# Reshaping a nanobody against a putative glutamine amidotransferase

The target is a putative glutamine amidotransferase from Eubacteriales: MKPRVLLSCSPNGAVNYENAILCAGGTPVSICFPSVVEEYDGLLLCGGGDIAPSCFHQENRGSKEINALRDESELALISAFLSKNKPIMGICRGHQVLNVSLGGSLIQDISPELHLFHTVEEWEAGDKIHPIRTLSGSLPARLLGPVCAVNSSHHQAVDAIGRGLNATAWSESGLVEALEHENLPVFSFQFHPERISYYRRRPDACDCASIFEHFIALCGGG

The starting nanobody, numbered sequentially along its chain: QVQLQESGGGLVEAGGSLRLSCLGSGLFLYTSKVGWFRQAPGKEREFVASIDESGRTTNYADSVKGRFTISRDNAKNTVYLQMSSLKPEDTAVYYCAGKDGSEPPVWGQGTQVTVSS

Folding the sequences together gives this model.
Amino acid sequence: MKPRVLLSCSPNGAVNYENAILCAGGTPVSICFPSVVEEYDGLLLCGGGDIAPSCFHQENRGSKEINALRDESELALISAFLSKNKPIMGICRGHQVLNVSLGGSLIQDISPELHLFHTVEEWEAGDKIHPIRTLSGSLPARLLGPVCAVNSSHHQAVDAIGRGLNATAWSESGLVEALEHENLPVFSFQFHPERISYYRRRPDACDCASIFEHFIALCGGG
Amino acid sequence: QVQLQESGGGLVEAGGSLRLSCLGSGLFLYTSKVGWFRQAPGKEREFVASIDESGRTTNYADSVKGRFTISRDNAKNTVYLQMSSLKPEDTAVYYCAGKDGSEPPVWGQGTQVTVSS
Repeated sequence: MKPRVLLSCSPNGAVNYENAILCAGGTPVSICFPSVVEEYDGLLLCGGGDIAPSCFHQENRGSKEINALRDESELALISAFLSKNKPIMGICRGHQVLNVSLGGSLIQDISPELHLFHTVEEWEAGDKIHPIRTLSGSLPARLLGPVCAVNSSHHQAVDAIGRGLNATAWSESGLVEALEHENLPVFSFQFHPERISYYRRRPDACDCASIFEHFIALCGGG
Repeated sequence: QVQLQESGGGLVEAGGSLRLSCLGSGLFLYTSKVGWFRQAPGKEREFVASIDESGRTTNYADSVKGRFTISRDNAKNTVYLQMSSLKPEDTAVYYCAGKDGSEPPVWGQGTQVTVSS
């Protein structure tokens, strides 16, 4: 029986995440602002707008497109899945909200010179491409190798790292590109593997299909 | 499937007014920043106006400031573009787009606005 994966996503971006989960052998269930719902084998936290800075005890210093309902929903979902030791993967916003849920913080707007490498114009769809380096022996090192090219479409980044999480990949400027929990099947990426895997593969970035296949294996009890 | 559907376009004389509507279908616009864009024949698509999720922050292209007003009615899942003092150079296909953070925008199919001199 295929693992059932809850996708917490915005209505504007579910298709790429759904297709990646389908291709990896799971059953995606996409819900905007889900309440706590049982009977899923794993949680995928999708991309979207910025988390309210009050969630990490800061005044707003550059966060935008905030939706408090989504923040509240996703914080509750993370707590529920953590309590049941179920797999969680976070992508872009999902990487950031996972960090915040465990007591971490965010850089609310990366420095202007870094926008050239990481930030996409507001209404354009093209991702930037840049290298990352991975920590030897980590999940991203095993799945992607010590160095690879990934995509980027973000203006915020992880700052203080949440409880139980370790940084396992970085951009050239040192922005955190991957987090991995020390004990639980919980990990996240700042980049968008759903846009560089399977039918979305591109020659200028690494193939990230293995990320989804690893996640689905975890959801299947493996 | 998430879709946006524009309506309200048509033929209007210079100096006239039109109201365009952007309706979300399977998309809850209250979670999205919404923009209006236009594309005239032989030109690139250009930004016209945008409104944030709450309706409190709006932006306008210089060419339309004071003549166009963007608004939203989240209960009806609709965003409006009220166009007044229309000029022949406003002739274009008008598109709405919805966006949530770093996710790619979702675009409507467009509605034609033609302003006769």

Every structure and outcome here is a prediction, and none comes from measurement.

## Mutant 1: G35Y

The starting design is our first template. G35Y replaces a CDR1 glycine that only grazes the target's Trp123.

Taken alone, this variant is predicted to bind far less tightly than the template, which stays in place. No reliable binding pose emerges, perhaps because there is little room for a side chain here.

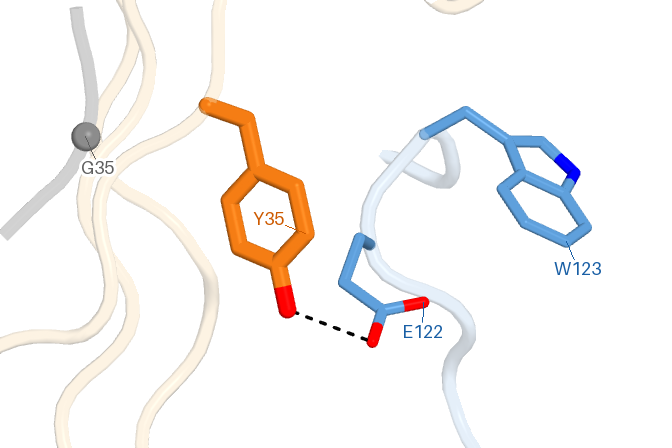
G35Y near the target's Glu122 and Trp123, with the old side chain in gray, the new one in orange and target residues in blue. Dashes in these pictures mark polar contacts in a single prediction; the discussion ignores those that don't recur across predictions.

## Mutant 2: G101M

G101M changes a CDR3 glycine whose backbone hydrogen-bonds to the target's Glu65.

Per the model, it probably impairs recognition, and we keep the template. The mutant has no dependable pose. Glycine allows backbone angles that other residues resist, and the loop may need them.

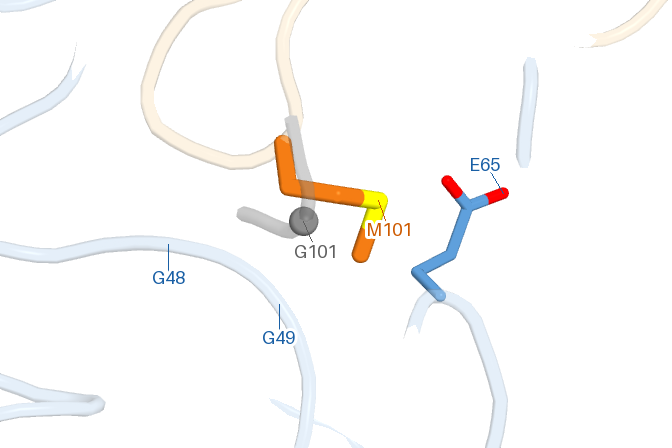
G101M beside the target's Gly48, Gly49 and Glu65.

## Mutant 3: L27T, G101L and S102L

In CDR1, Leu27 brushes the target's Pro11 and Asn12. In CDR3, Gly101 bonds to the target's Glu65, while Ser102 rests against Ser153 and uses its backbone to hydrogen-bond with Gly48 and Arg195.

With all three substitutions, the complex is expected to be much less stable, so none is kept. The model cannot place the binder with confidence. Adjacent leucines could crowd the loop, but the blame cannot be assigned to one change.

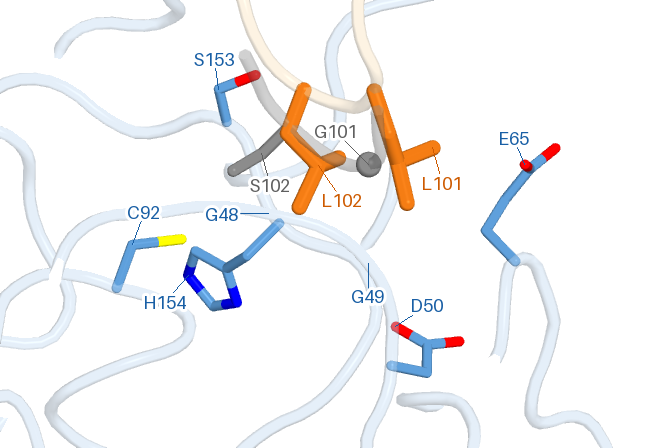
S102L and G101L near the target's Gly48, Glu65, Cys92 and Ser153.

## Mutant 4: G35W

G35W puts the largest side chain on the glycine that lightly touches the target's Trp123.

Against the template, the prediction is far worse, and glycine stays. Again there is no trustworthy pose. Stacking two tryptophans sounds attractive, but it takes space that this position probably lacks.

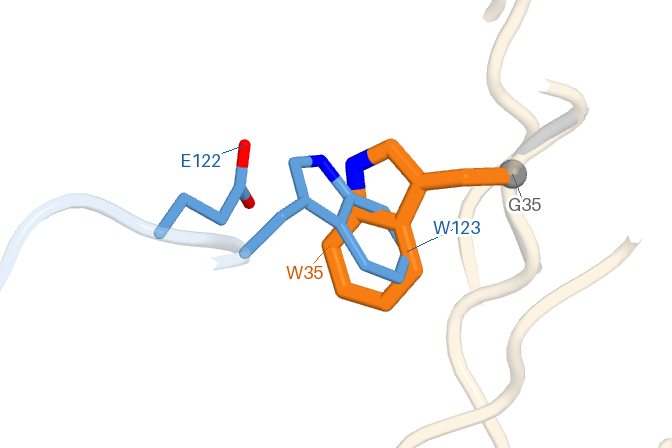
G35W laid onto the template's pose, with the target's Glu122 and Trp123.

## Mutant 5: E103Y

Glu103 in CDR3 lies against the target's Gly13, Tyr17 and Gly47. It hydrogen-bonds to Tyr17 and the backbone of Gly47 and Gly48, and forms a salt bridge with Arg195, though the like-charged Glu194 is close.

On its own, E103Y may well bind less tightly in the model, and it is dropped. Its pose is uncertain. Tyrosine would remove any repulsion from the target's Glu194, but losing the carboxylate's polar contacts likely costs more.

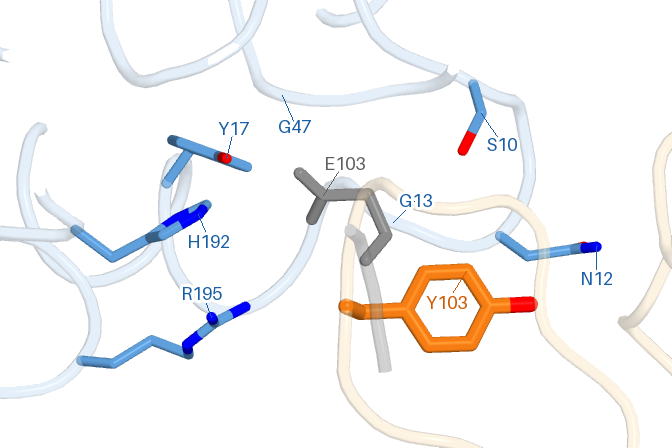
E103Y among the target's Gly13, Tyr17, Gly47 and Arg195.

## Mutant 6: E53R

E53R reverses the charge of a CDR2 residue that makes only faint contact with the target's Glu65.

The model suggests that it greatly enhances recognition, and this mutant becomes the template. Arg53 hydrogen-bonds to the backbone of the target's Ile66 and packs against Asn67. Its long side chain offers hydrogen-bond donors that glutamate lacks, and removing a negative charge near Glu65 may help too.

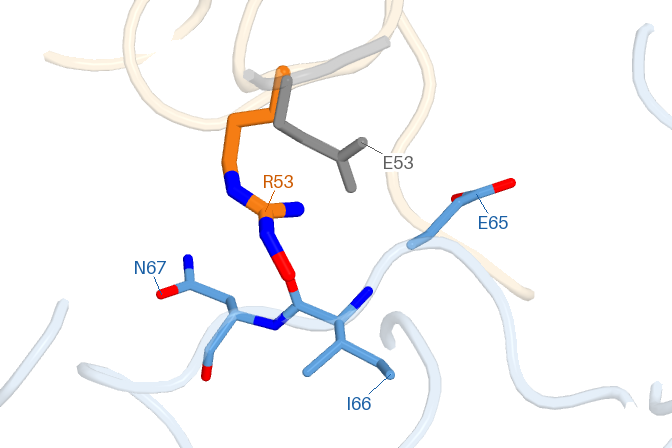
E53R beside the target's Glu65, Ile66 and Asn67.

## Mutant 7: D100T

Asp100 in CDR3 forms a salt bridge with the target's Arg70, hydrogen-bonds to Ser10 and the Gly49 backbone, and packs against Ser10 and Gly48. The target's acidic Glu65 is nearby.

Assuming the binder acquires D100T, the modelled complex is far less stable, so aspartate remains. No convincing pose is found. Threonine is similar in size and can hydrogen-bond, which points to the charge pairing with Arg70 as the likely missing piece.

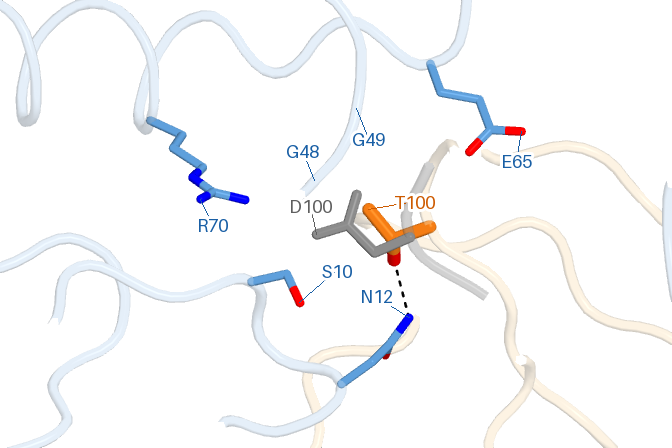
D100T near the target's Ser10, Gly49, Glu65 and Arg70.

## Mutant 8: L29V, K99R and S102D

Leu29 in CDR1 has no lasting target contact. Lys99 in CDR3 packs against the target's Glu122 and Trp123 and hydrogen-bonds to the Glu122 backbone. Ser102 meets the target's Gly48, Ser153 and Arg195.

This combination is predicted to outperform the template, and all three substitutions carry forward. Val29 still makes no steady contact. Arg99 keeps the packing and forms salt bridges with the target's Glu65 and Glu122. Asp102 retains the backbone bonds, packs against Gly47 and Cys92, and adds hydrogen bonds to His192 and the Gly48 backbone.

Elsewhere, the binder's Val2 and Pro104 gain backbone hydrogen bonds to the target's Pro11 and Asn12, respectively. The binder's Lys33 stops packing against Glu122, and its Asp100 loses the bond to Gly49. An arginine linking acidic residues is a plausible source of the gain, but this mutant cannot separate the contributions.

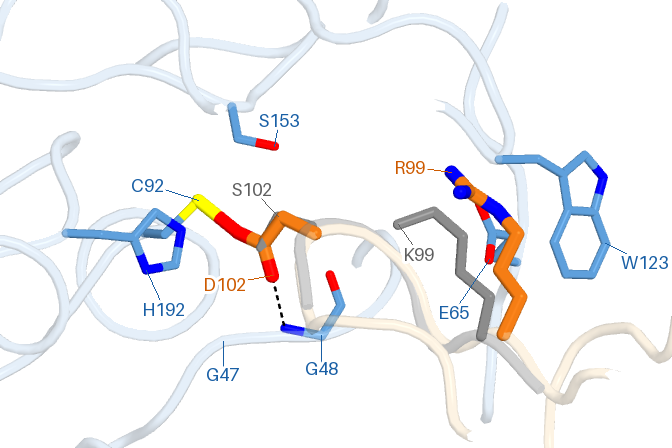
S102D and K99R with the target's Gly48, Glu65, Trp123 and His192.

## Mutant 9: D100Y

D100Y replaces the aspartate that still holds the target's Ser10 and Arg70.

By itself, this variant is expected to bind much more weakly than the template, and it is set aside. The model settles on no clear pose. Both a small neutral residue and a large one fare badly here, which suggests that the charge matters.

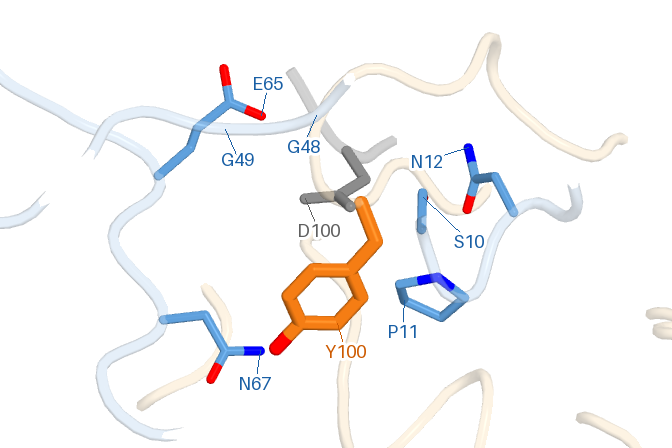
D100Y laid onto the template's pose, near the target's Ser10, Gly49 and Glu65.

## Mutant 10: R99L, D102H and P104T

All three sites lie in CDR3. Arg99 pairs with the target's Glu65 and Glu122 and leans on Trp123. Asp102 contacts the target's Gly47, Gly48, Cys92, His192 and Arg195, while Pro104 packs against Arg195 and bonds through its backbone to Asn12.

Per the model, the trio probably impairs recognition severely, and the template stands. No reliable pose remains. Leucine cannot make salt bridges, histidine adds bulk and threonine is less rigid than proline, so any of them could be responsible.

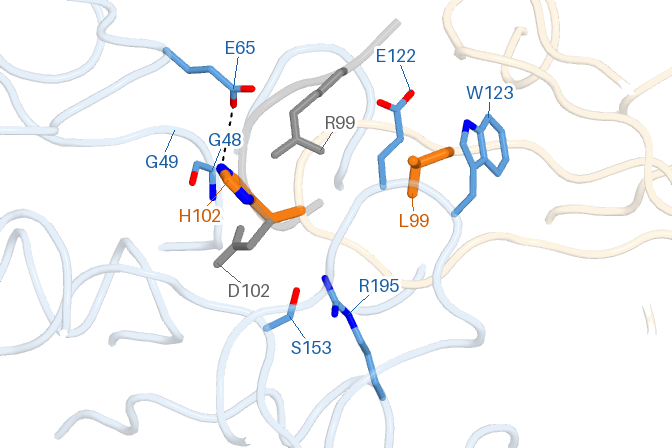
D102H and R99L near the target's Gly48, Glu65, Glu122 and Arg195.

## Mutant 11: L27R, D100S and E103Y

Leu27 now packs against the target's Pro11 and Cys32. Asp100 engages the target's Ser10 and Arg70, and Glu103 hydrogen-bonds to Tyr17 and the Gly47 backbone.

If the binder takes on these substitutions, the predicted complex is far less stable, and we keep none. The binder has no well-defined placement. Losing both CDR3 carboxylates is a likely cause, given the earlier single mutants, while the effect of L27R is unresolved.

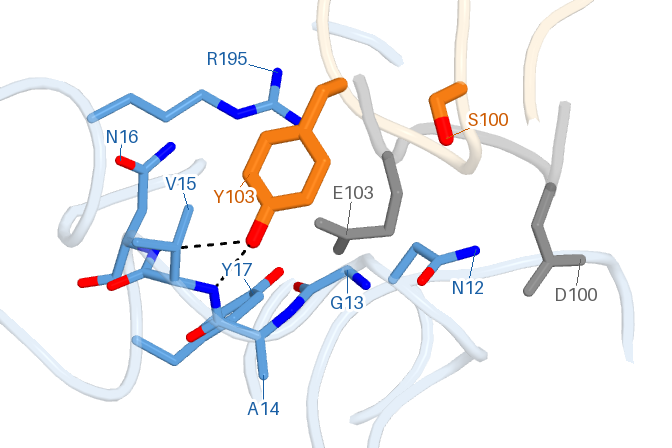
E103Y and D100S, with the target's Asn12, Gly13, Tyr17 and Arg195.

## Mutant 12: G101Q

G101Q puts a polar side chain on the glycine whose backbone bonds to the target's Glu65.

Compared with the template, it comes out far worse in prediction and is discarded. It yields no dependable pose. Since greasy methionine also loses ground, the problem may be having a side chain at all.

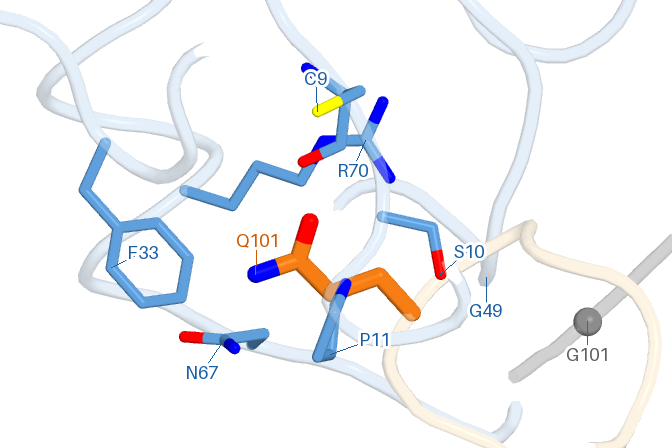
G101Q laid onto the template's pose, near the target's Ser10, Gly49, Asn67 and Arg70.

## Mutant 13: A97L

A97L enlarges a CDR3 alanine that packs against the target's Trp123.

Taken alone, it is predicted to bind far less tightly, so alanine stays. The model offers no confident placement. A methyl group may already fill the space beside the tryptophan, leaving leucine to push it away.

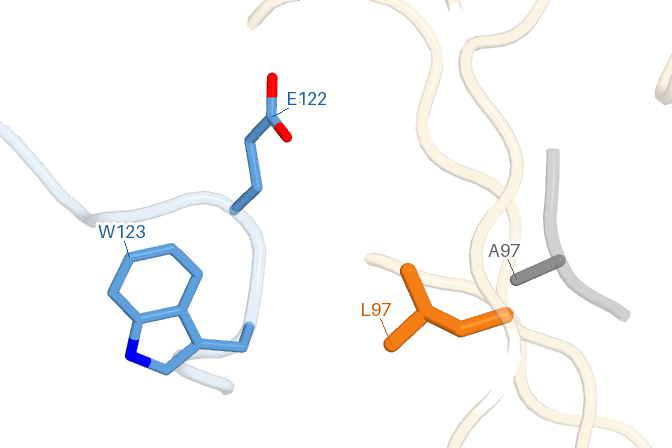
A97L beside the target's Glu122 and Trp123.

## Mutant 14: D102S

D102S restores the original serine. The outgoing aspartate packs against the target's Gly47 and Cys92 and hydrogen-bonds with Gly48, His192 and Arg195.

According to the model, this probably enhances recognition, and the mutant becomes the template. Ser102 keeps hydrogen bonds to the target's His192 and Arg195 and packs against Ser153. It gives up the other contacts, and the binder's Glu103 loses its bond to the Gly47 backbone.

The contacts alone do not explain the gain. Serine may be cheaper to bury than another charge between the binder's Asp100 and Glu103. The result also suggests that mutant 8 owed its advantage to K99R, L29V or both.

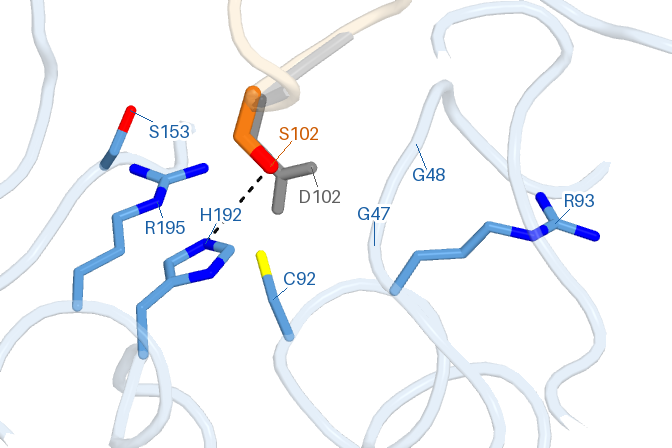
D102S among the target's Gly48, Cys92, Ser153, His192 and Arg195.

## Mutant 15: R53V, D100L and G101Y

Arg53 bonds to the backbone of the target's Ile66, Asp100 engages Ser10 and Arg70, and Gly101 bonds to Glu65.

With these substitutions in place, the complex is expected to be much less stable, and the template is unchanged. No credible pose appears. Two polar side chains turn hydrophobic and a glycine gains a ring, so several penalties may combine.

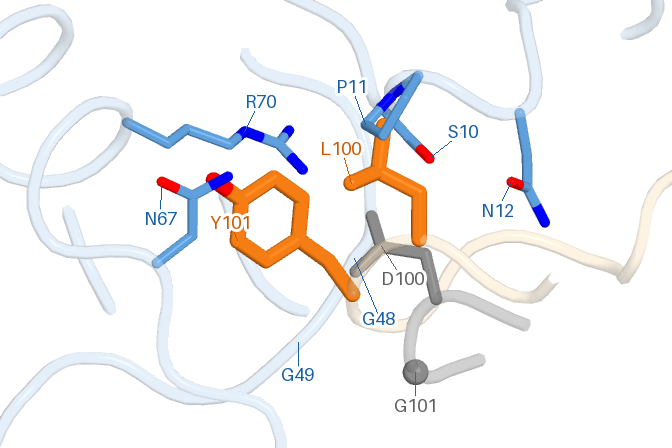
D100L and G101Y laid onto the template's pose, near the target's Ser10, Gly49 and Arg70.

## Mutant 16: G35D

G35D tries a smaller, charged residue at the glycine that skims the target's Trp123.

The computed result is far worse than the template's, and glycine is retained. The pose is again unreliable. Aspartate fares badly just as the aromatics do, consistent with a tight spot, and burying its charge could add to the cost.

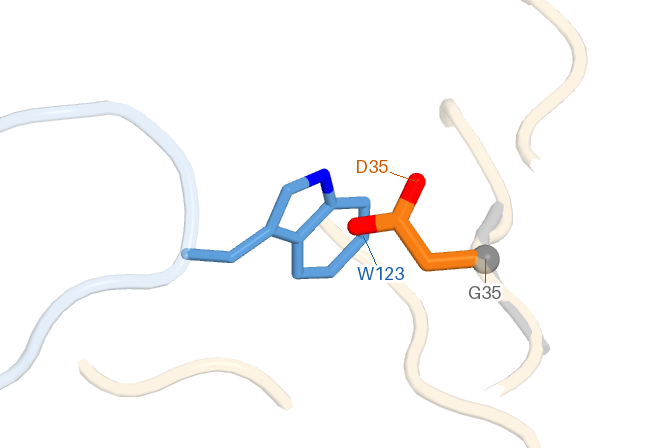
G35D laid onto the template's pose, beside the target's Trp123.

## Mutant 17: L27F

L27F swaps one hydrophobic residue for another where Leu27 now packs against the target's Cys32 and Phe33.

On its own, this variant is predicted to bind much less tightly, and it is not kept. Phe27 packs against the target's Asn12 instead, while the binder's Phe28 gains contacts with Pro11 and Asn12. The binder's Tyr30 loses the target's Phe33, its Ser32 stops packing against Glu65, and its Gly98 loses a backbone bond to Asn12. The rigid ring probably fits leucine's spot poorly and shifts CDR1.

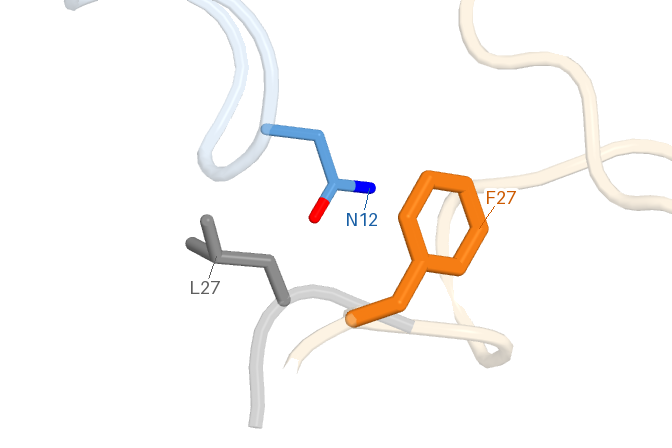
L27F near the target's Asn12, with the old binder laid onto the new pose.

## What this target wants

The best design overall is mutant 14, which differs from the start by L29V, E53R and K99R: QVQLQESGGGLVEAGGSLRLSCLGSGLFVYTSKVGWFRQAPGKEREFVASIDRSGRTTNYADSVKGRFTISRDNAKNTVYLQMSSLKPEDTAVYYCAGRDGSEPPVWGQGTQVTVSS

It is predicted to bind far better than the starting nanobody, with a confidently modelled interface.

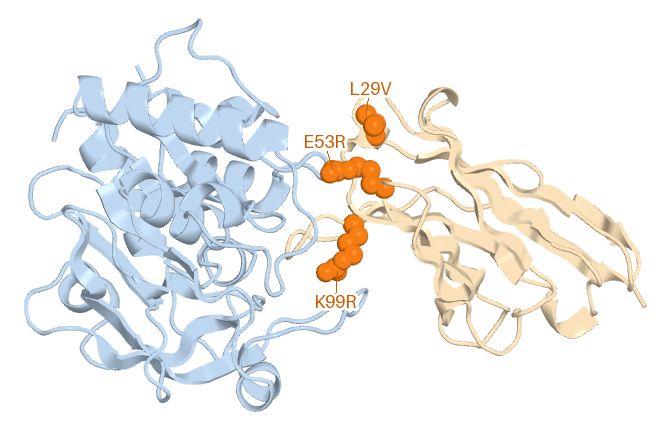
The final complex, with the target in pale blue, the binder in pale orange and side chains that differ from the start as orange spheres.

The predictions favor an interface carried by a polar CDR3. The binder's Asp100 supplies a carboxylate for the target's Ser10 and Arg70, and Glu103 supplies one for Tyr17 and Arg195. Between them, glycine is preferred at 101, and small, neutral serine edges out aspartate at 102.

They also favor positive charge near the target's acidic loops. The binder's Arg53, which reaches the Ile66 backbone, gives the largest gain from a single substitution. Its Arg99 bridges the target's Glu65 and Glu122, although it is never tested apart from Val29.

Around the target's Trp123, where the binder's Lys33, Phe37 and Arg99 also pack, the model prefers the small Gly35 and Ala97. At binder position 27, it prefers leucine against the target's Cys32 and Phe33. The changes to avoid, on these predictions, are added bulk at binder positions 35, 97 and 101, phenylalanine at 27, and loss of the acid at 100 or 103.